# Refining a nanobody against a mycobacterial enamine/imine deaminase

The starting design is a nanobody of 120 residues that sits on loops of the enamine/imine deaminase from Mycolicibacterium neoaurum. Nothing here has been measured: the structures and all effects on binding are a model's predictions.

Target sequence: MTTVNPAAIAPPMGAFSHVAILPHTSTAAYISGQIGADVTGELVSENCYEQTLQAFANIEAIVSHLDVDPSAIVKLLTLVVGTDGFTEFARARDEVFRRWYPTGRYPAHSAATVSELAAPGLKVEIEAVVALPR

Starting nanobody sequence: QVQLQESGGGLVQAGGSLRLSCAASGSISSARAVGWYRQAPGKQRELVAAILSNGRTAYANSVKGRFTISRDNAANTVYLQMNSLKPEDTAVYYCNVIIPRGVYRGDHYWGQGTQVTVSS

Residues are numbered sequentially along each chain, not by an antibody scheme. The nanobody's CDR1 and CDR2 meet the target's Val39 to Glu42, while its CDR3 also reaches Ile35, Leu43, Glu46, Ala119 and Leu122. Each variant is built from, and compared with, the best design so far, called the reference.

## 1. A33E

Making A33E in CDR1 gives what is expected to be a much weaker binder. The nanobody's Ala33 rests against the target's Thr40, whereas the glutamate variant cannot be docked reliably. A long, charged side chain may be hard to fit where a methyl group sat.

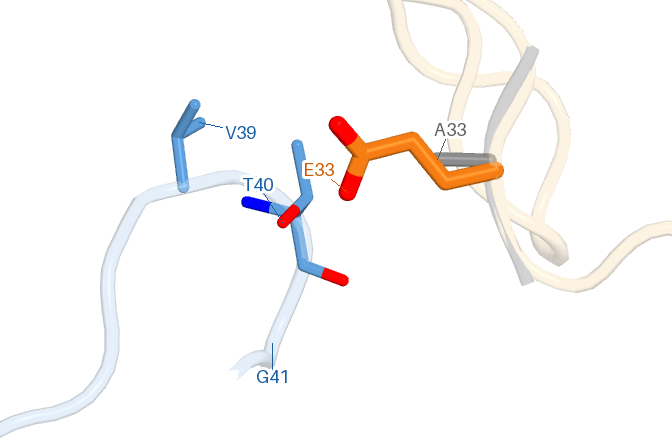
A33E overlaid on the reference pose near Val39, Thr40 and Gly41, with the old side chain gray, the new one orange and target residues blue. Each close-up shows one of several predicted models, with close polar atoms joined by dashes; the text counts only contacts that most of the models share.

## 2. Y104I

The CDR3 substitution Y104I is also expected to weaken binding greatly. Tyr104 lies against the target's Ile35, Leu43, Ala119 and Leu122, and its backbone hydrogen-bonds to that of Leu43. With isoleucine, no dependable pose emerges. Although hydrophobic, this shorter, branched side chain probably cannot span the patch as the ring does.

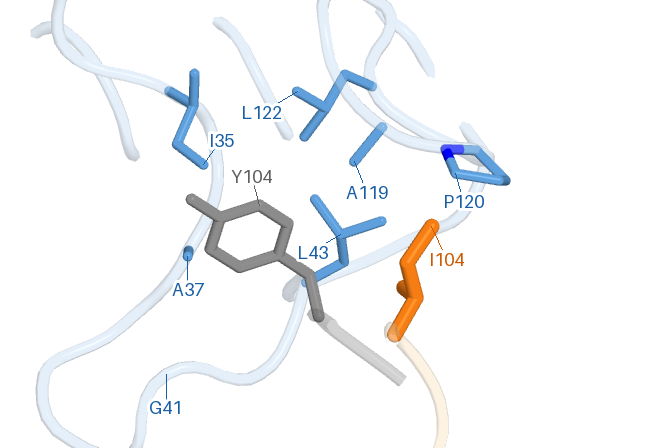
Y104I overlaid on the reference pose among the target's Ile35, Leu43, Ala119 and Leu122.

## 3. A58P

With A58P in CDR2, the nanobody is expected to be a stronger binder. Alanine and proline both touch the target's Val39, and the nanobody's Arg32 actually stops packing against Gly41, so the contacts do not explain the gain. Proline may fit the valine more closely or stiffen the backbone. This variant becomes the reference.

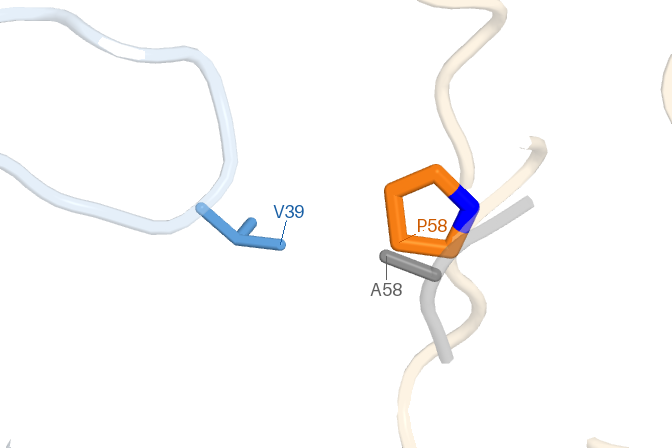
A58P beside the target's Val39.

## 4. R105Y and H108K

Together, R105Y and H108K in CDR3 yield a weaker predicted binder. Arg105 forms a salt bridge with the target's Glu46, which tyrosine trades for packing against Leu43 and Gly121. His108 hydrogen-bonds to the target's Glu42, while lysine simply rests against it. The new packing may not repay the lost polar bonds, though the two effects cannot be separated.

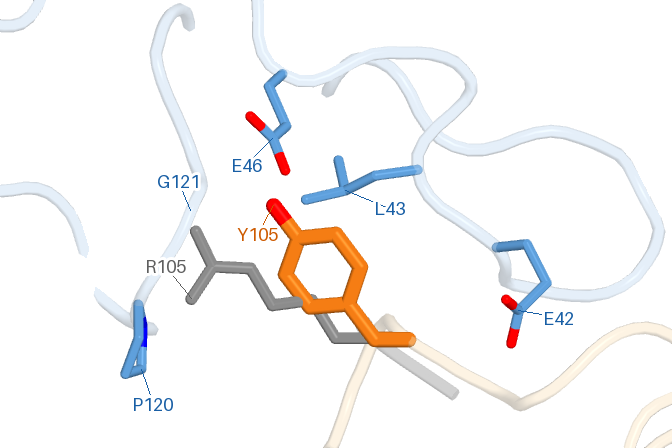
R105Y near the target's Leu43, Glu46 and Gly121.

## 5. L52P and I98V

A far weaker binder is expected from L52P in CDR2 combined with I98V in CDR3. In the reference, Leu52 touches the target's Thr40, and Ile98 touches Thr40 and Glu42. The variant has no trustworthy pose. Proline could distort CDR2, valine could leave a gap, or both.

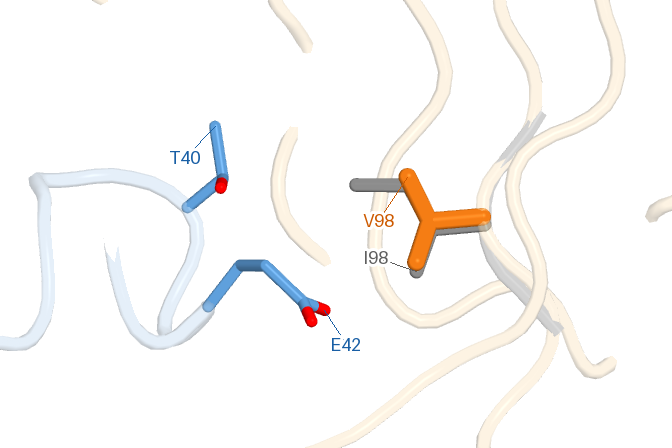
I98V next to the target's Thr40 and Glu42.

## 6. G106Y

G106Y, in CDR3, sharply lowers predicted affinity. Gly106 hydrogen-bonds through its backbone to the target's Glu42, and with tyrosine the model finds no convincing complex. Glycine permits close approach and unusual backbone angles, either of which a bulky ring could prevent.

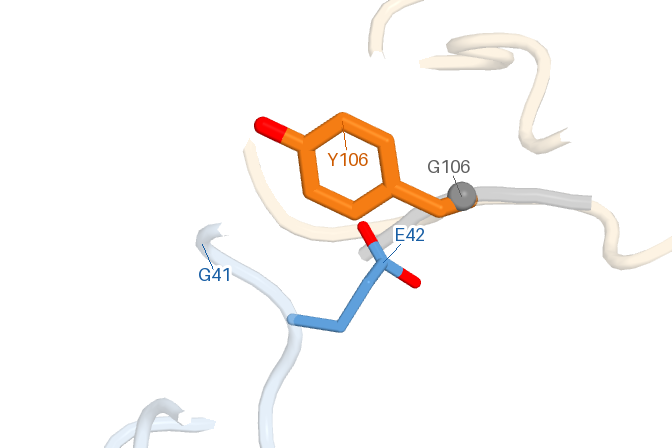
G106Y overlaid on the reference pose near the target's Gly41 and Glu42.

## 7. P58L

Returning to CDR2, P58L is expected to make a weaker binder. Leucine still meets the target's Val39, and the nanobody's Arg32 gains packing against Glu42, so no lost contact accounts for the decline. Since proline outperforms both a smaller and a larger residue, its shape or rigidity seems to matter. Pro58 stays.

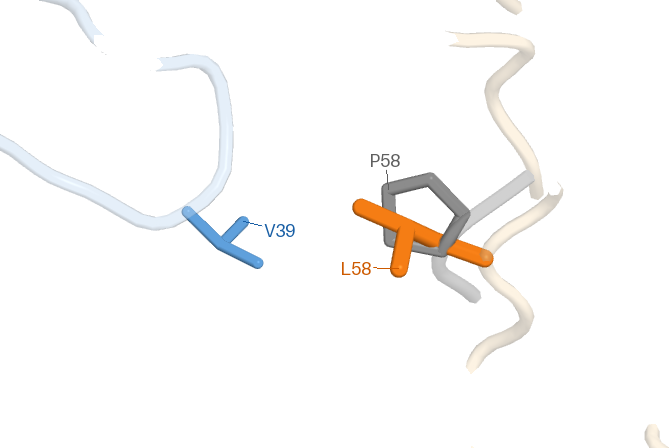
P58L beside the target's Val39.

## 8. G102E and H108K

The CDR3 pair G102E and H108K produces a stronger predicted binder. Gly102 has no lasting contact with the target, but glutamate reaches its Pro120. Lys108 again replaces histidine's hydrogen bond to Glu42 with packing, bringing a positive charge near that acid. Neither substitution is tested alone, so they share the credit and both enter the reference. The result also hints that R105Y caused the decline in variant 4.

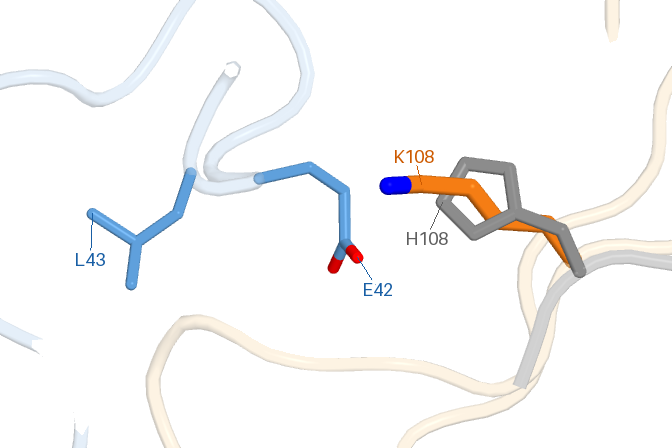
H108K near the target's Glu42 and Leu43.

## 9. A33Y and P58F

When A33Y in CDR1 joins P58F in CDR2, the design is expected to be a much weaker binder. Tyr33 keeps alanine's contact with the target's Thr40, but Phe58 loses proline's hold on Val39, and Leu52 slips off Thr40. Meanwhile the nanobody's Arg32 gains packing and a hydrogen bond at Gly41, and Val103 settles against Ala119. One or both rings probably shift the interface at a cost these new contacts cannot cover.

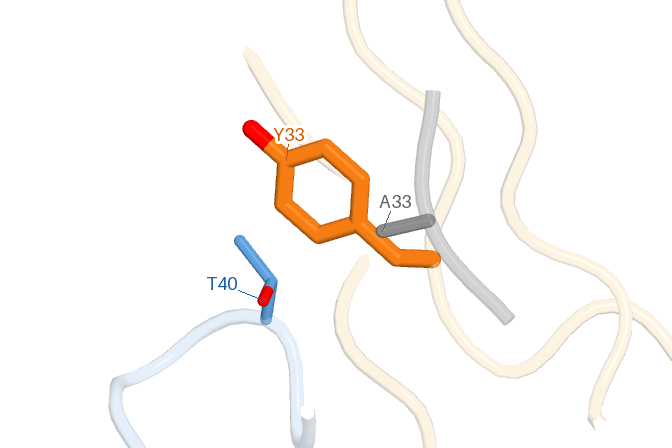
A33Y against the target's Thr40.

## 10. L52I

L52I leaves predicted binding about the same. In the current reference, Leu52 of CDR2 touches the target's Val39 and Thr40, while isoleucine retains only Thr40. Its packing against Val39 apparently contributes little, and the reference keeps leucine.

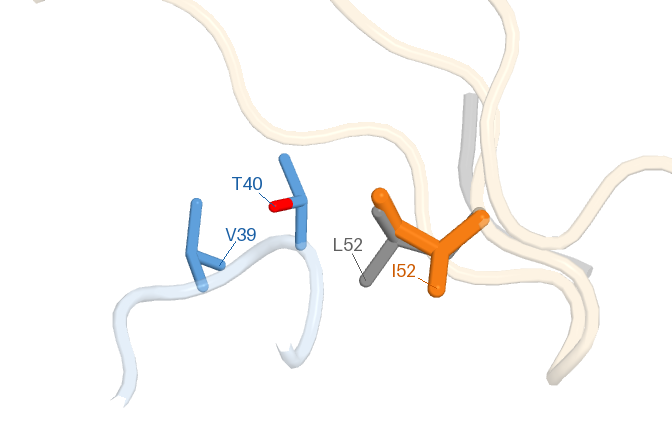
L52I beside the target's Val39 and Thr40.

## 11. L52Y and Y104R

Combining L52Y in CDR2 with Y104R in CDR3 is expected to give a far weaker binder. No reliable pose remains to replace the contacts of Leu52 with the target's Val39 and Thr40, or those of Tyr104 with its hydrophobic patch. Arginine's charge seems ill suited to that patch, although tyrosine could also crowd position 52.

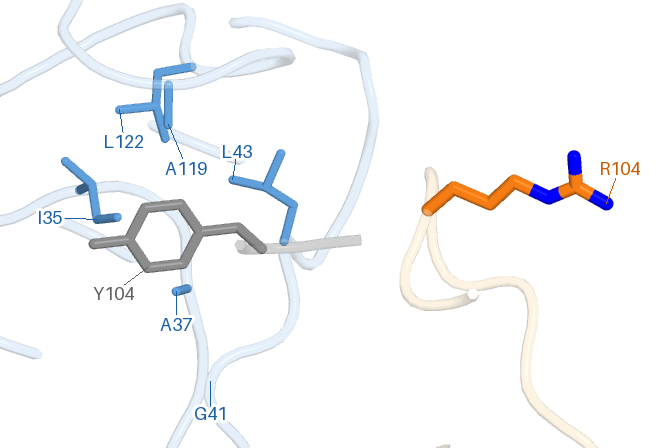
Y104R overlaid on the reference pose among the target's Ile35, Leu43, Ala119 and Leu122.

## 12. L52N

The L52N variant is expected to bind about as well as the reference. Asparagine exchanges leucine's packing on the target's Val39 and Thr40 for a hydrogen bond to the Val39 backbone, and the nanobody's Val103 gains contact with Ala119. The trade looks even, suggesting that this CDR2 position need not be hydrophobic. The reference is unchanged.

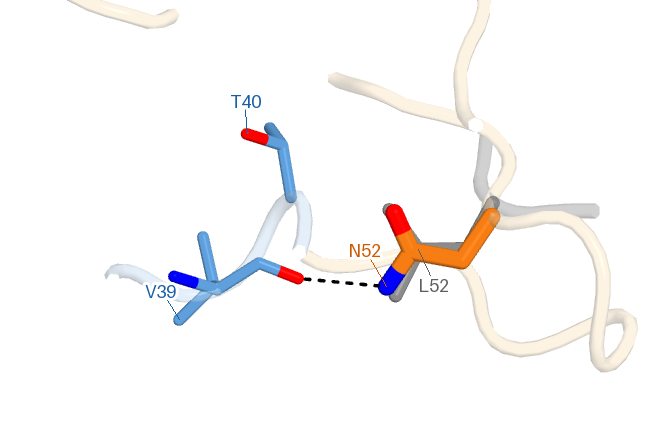
L52N beside the target's Val39 and Thr40.

## 13. V103H and G106H

Predicted affinity falls steeply with V103H and G106H in CDR3. Val103 only grazes the target's Gly41 and Ala119, while the Gly106 backbone bonds to Glu42. The double histidine variant cannot be placed with confidence. This fits the earlier sign that position 106 lacks room for a ring, but His103 may contribute.

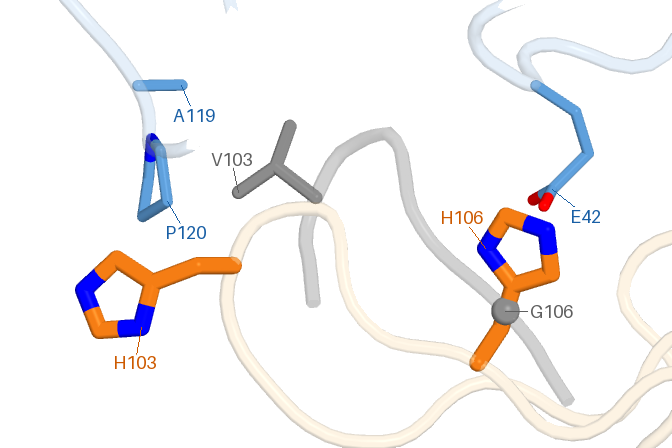
V103H and G106H overlaid on the reference pose near the target's Glu42, Ala119 and Pro120.

## 14. R32Y and Y104F

R32Y in CDR1 plus Y104F in CDR3 is expected to be a much weaker binder. Tyrosine cannot reproduce Arg32's salt bridge to the target's Glu42. Phenylalanine keeps the ring that covers the hydrophobic patch but lacks the hydroxyl. The lost charge is a plausible cause, yet with no credible pose and neither substitution tested alone, phenylalanine cannot be cleared.

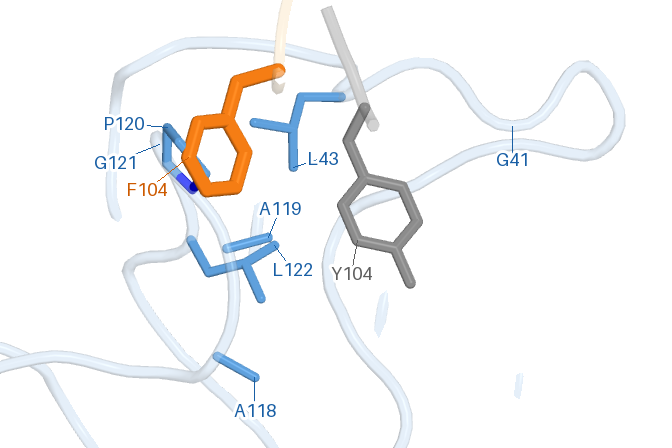
Y104F overlaid on the reference pose near the target's Leu43, Ala119 and Leu122.

## 15. L52V and I98L

For L52V in CDR2 with I98L in CDR3, the prediction is far weaker binding. Leu52 touches the target's Val39 and Thr40, and Ile98 now touches only Glu42; the variant's placement is too uncertain to read. Position 52 accepts isoleucine and asparagine, so suspicion leans toward the altered branching at 98, without proof.

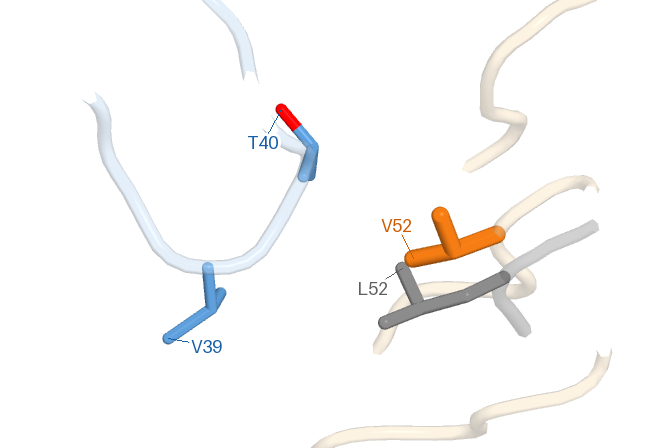
L52V near the target's Val39 and Thr40.

## 16. Y104A and K108V

A much weaker binder is expected when CDR3 carries Y104A and K108V. Alanine removes the ring lying on the target's Ile35, Leu43, Ala119 and Leu122, and valine removes the long, positive side chain beside Glu42. Either loss could explain why no dependable complex is found.

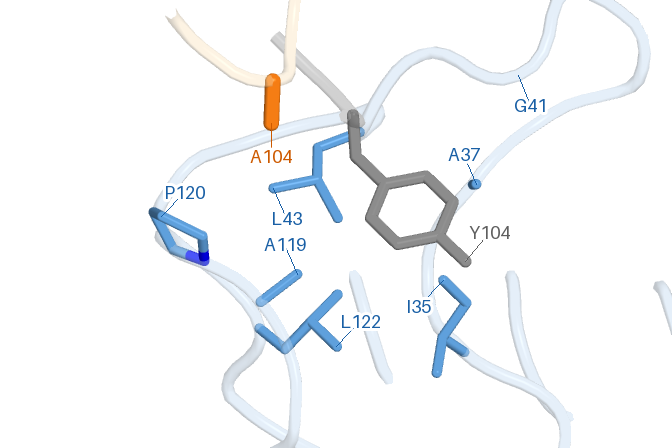
Y104A overlaid on the reference pose among the target's Ile35, Leu43, Ala119 and Leu122.

## 17. R32K and L52N

With R32K in CDR1 and L52N in CDR2, the nanobody is expected to be a stronger binder. Lys32 preserves arginine's salt bridge to the target's Glu42, and adds packing against Gly41 and a hydrogen bond to its backbone. Asn52 again swaps leucine's packing for a bond to the Val39 backbone. Because L52N alone is neutral on the same reference, the gain probably comes from lysine, by itself or in concert with asparagine. Both are carried forward.

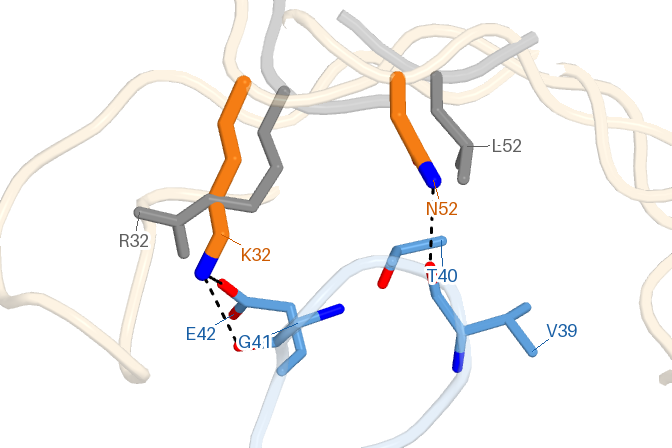
R32K and L52N along the target's Val39, Thr40, Gly41 and Glu42.

## 18. E102R and K108H

Introducing E102R and K108H into CDR3 is expected to weaken binding severely. In the reference, Glu102 rests on the target's Pro120, and Lys108 both packs against Glu42 and forms a salt bridge with it. The variant has no reliable pose. Histidine would largely give up that charge pairing, but earlier designs dock with His108, so the charge reversal at 102 may matter more.

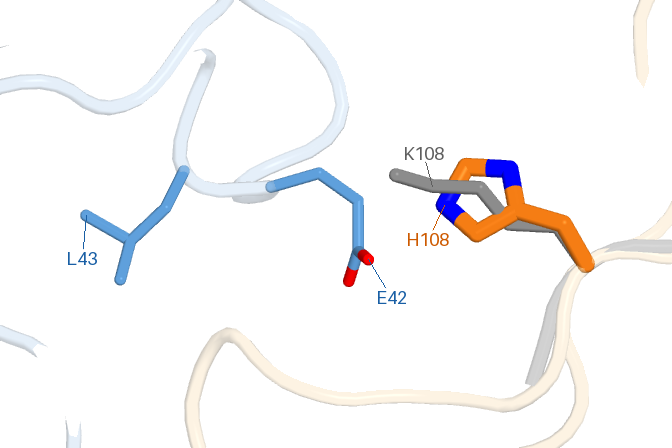
K108H overlaid on the reference pose near the target's Glu42 and Leu43.

## The resulting design

The best design is variant 17, carrying R32K, L52N, A58P, G102E and H108K. It is expected to be a much stronger binder than the starting nanobody, although confidence in its modelled interface is only moderate.

Final nanobody sequence: QVQLQESGGGLVQAGGSLRLSCAASGSISSAKAVGWYRQAPGKQRELVAAINSNGRTPYANSVKGRFTISRDNAANTVYLQMNSLKPEDTAVYYCNVIIPREVYRGDKYWGQGTQVTVSS

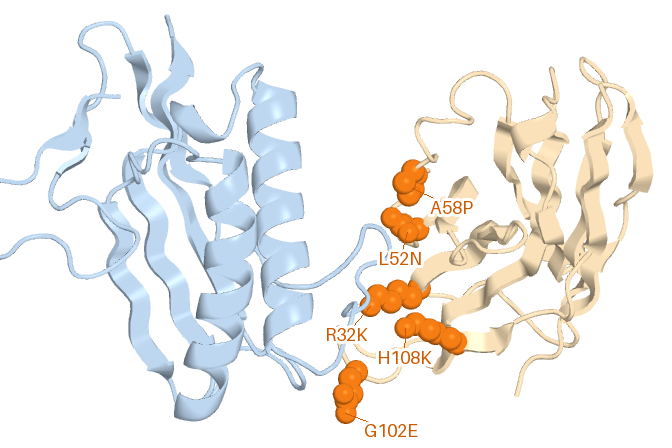
The final complex, with the target pale blue, the nanobody pale orange and side chains that differ from the start as orange spheres.

## What this target wants from a binder

The predictions favor a tyrosine at nanobody position 104, covering the target's Ile35, Leu43, Ala119 and Leu122 and pairing with the Leu43 backbone. They also favor positive charges facing the target's acids: lysines at 32 and 108 for Glu42, and arginine at 105 for Glu46. The nanobody's Gly106 and Ile98 complete the hold on Glu42 and are best retained.

Near the target's Val39 and Thr40, compact residues fare best, with alanine at 33 and proline at 58. Position 52 is more forgiving, accepting leucine, isoleucine or asparagine. Glutamate at 102, against the target's Pro120, is favored in combination with Lys108.

The predictions argue against replacing Tyr104, adding bulk at 33, 58 or 106, and giving up the salt bridges. Much of this evidence comes from paired substitutions, so the warnings are firmest for A33E, Y104I, G106Y and P58L, each tested alone.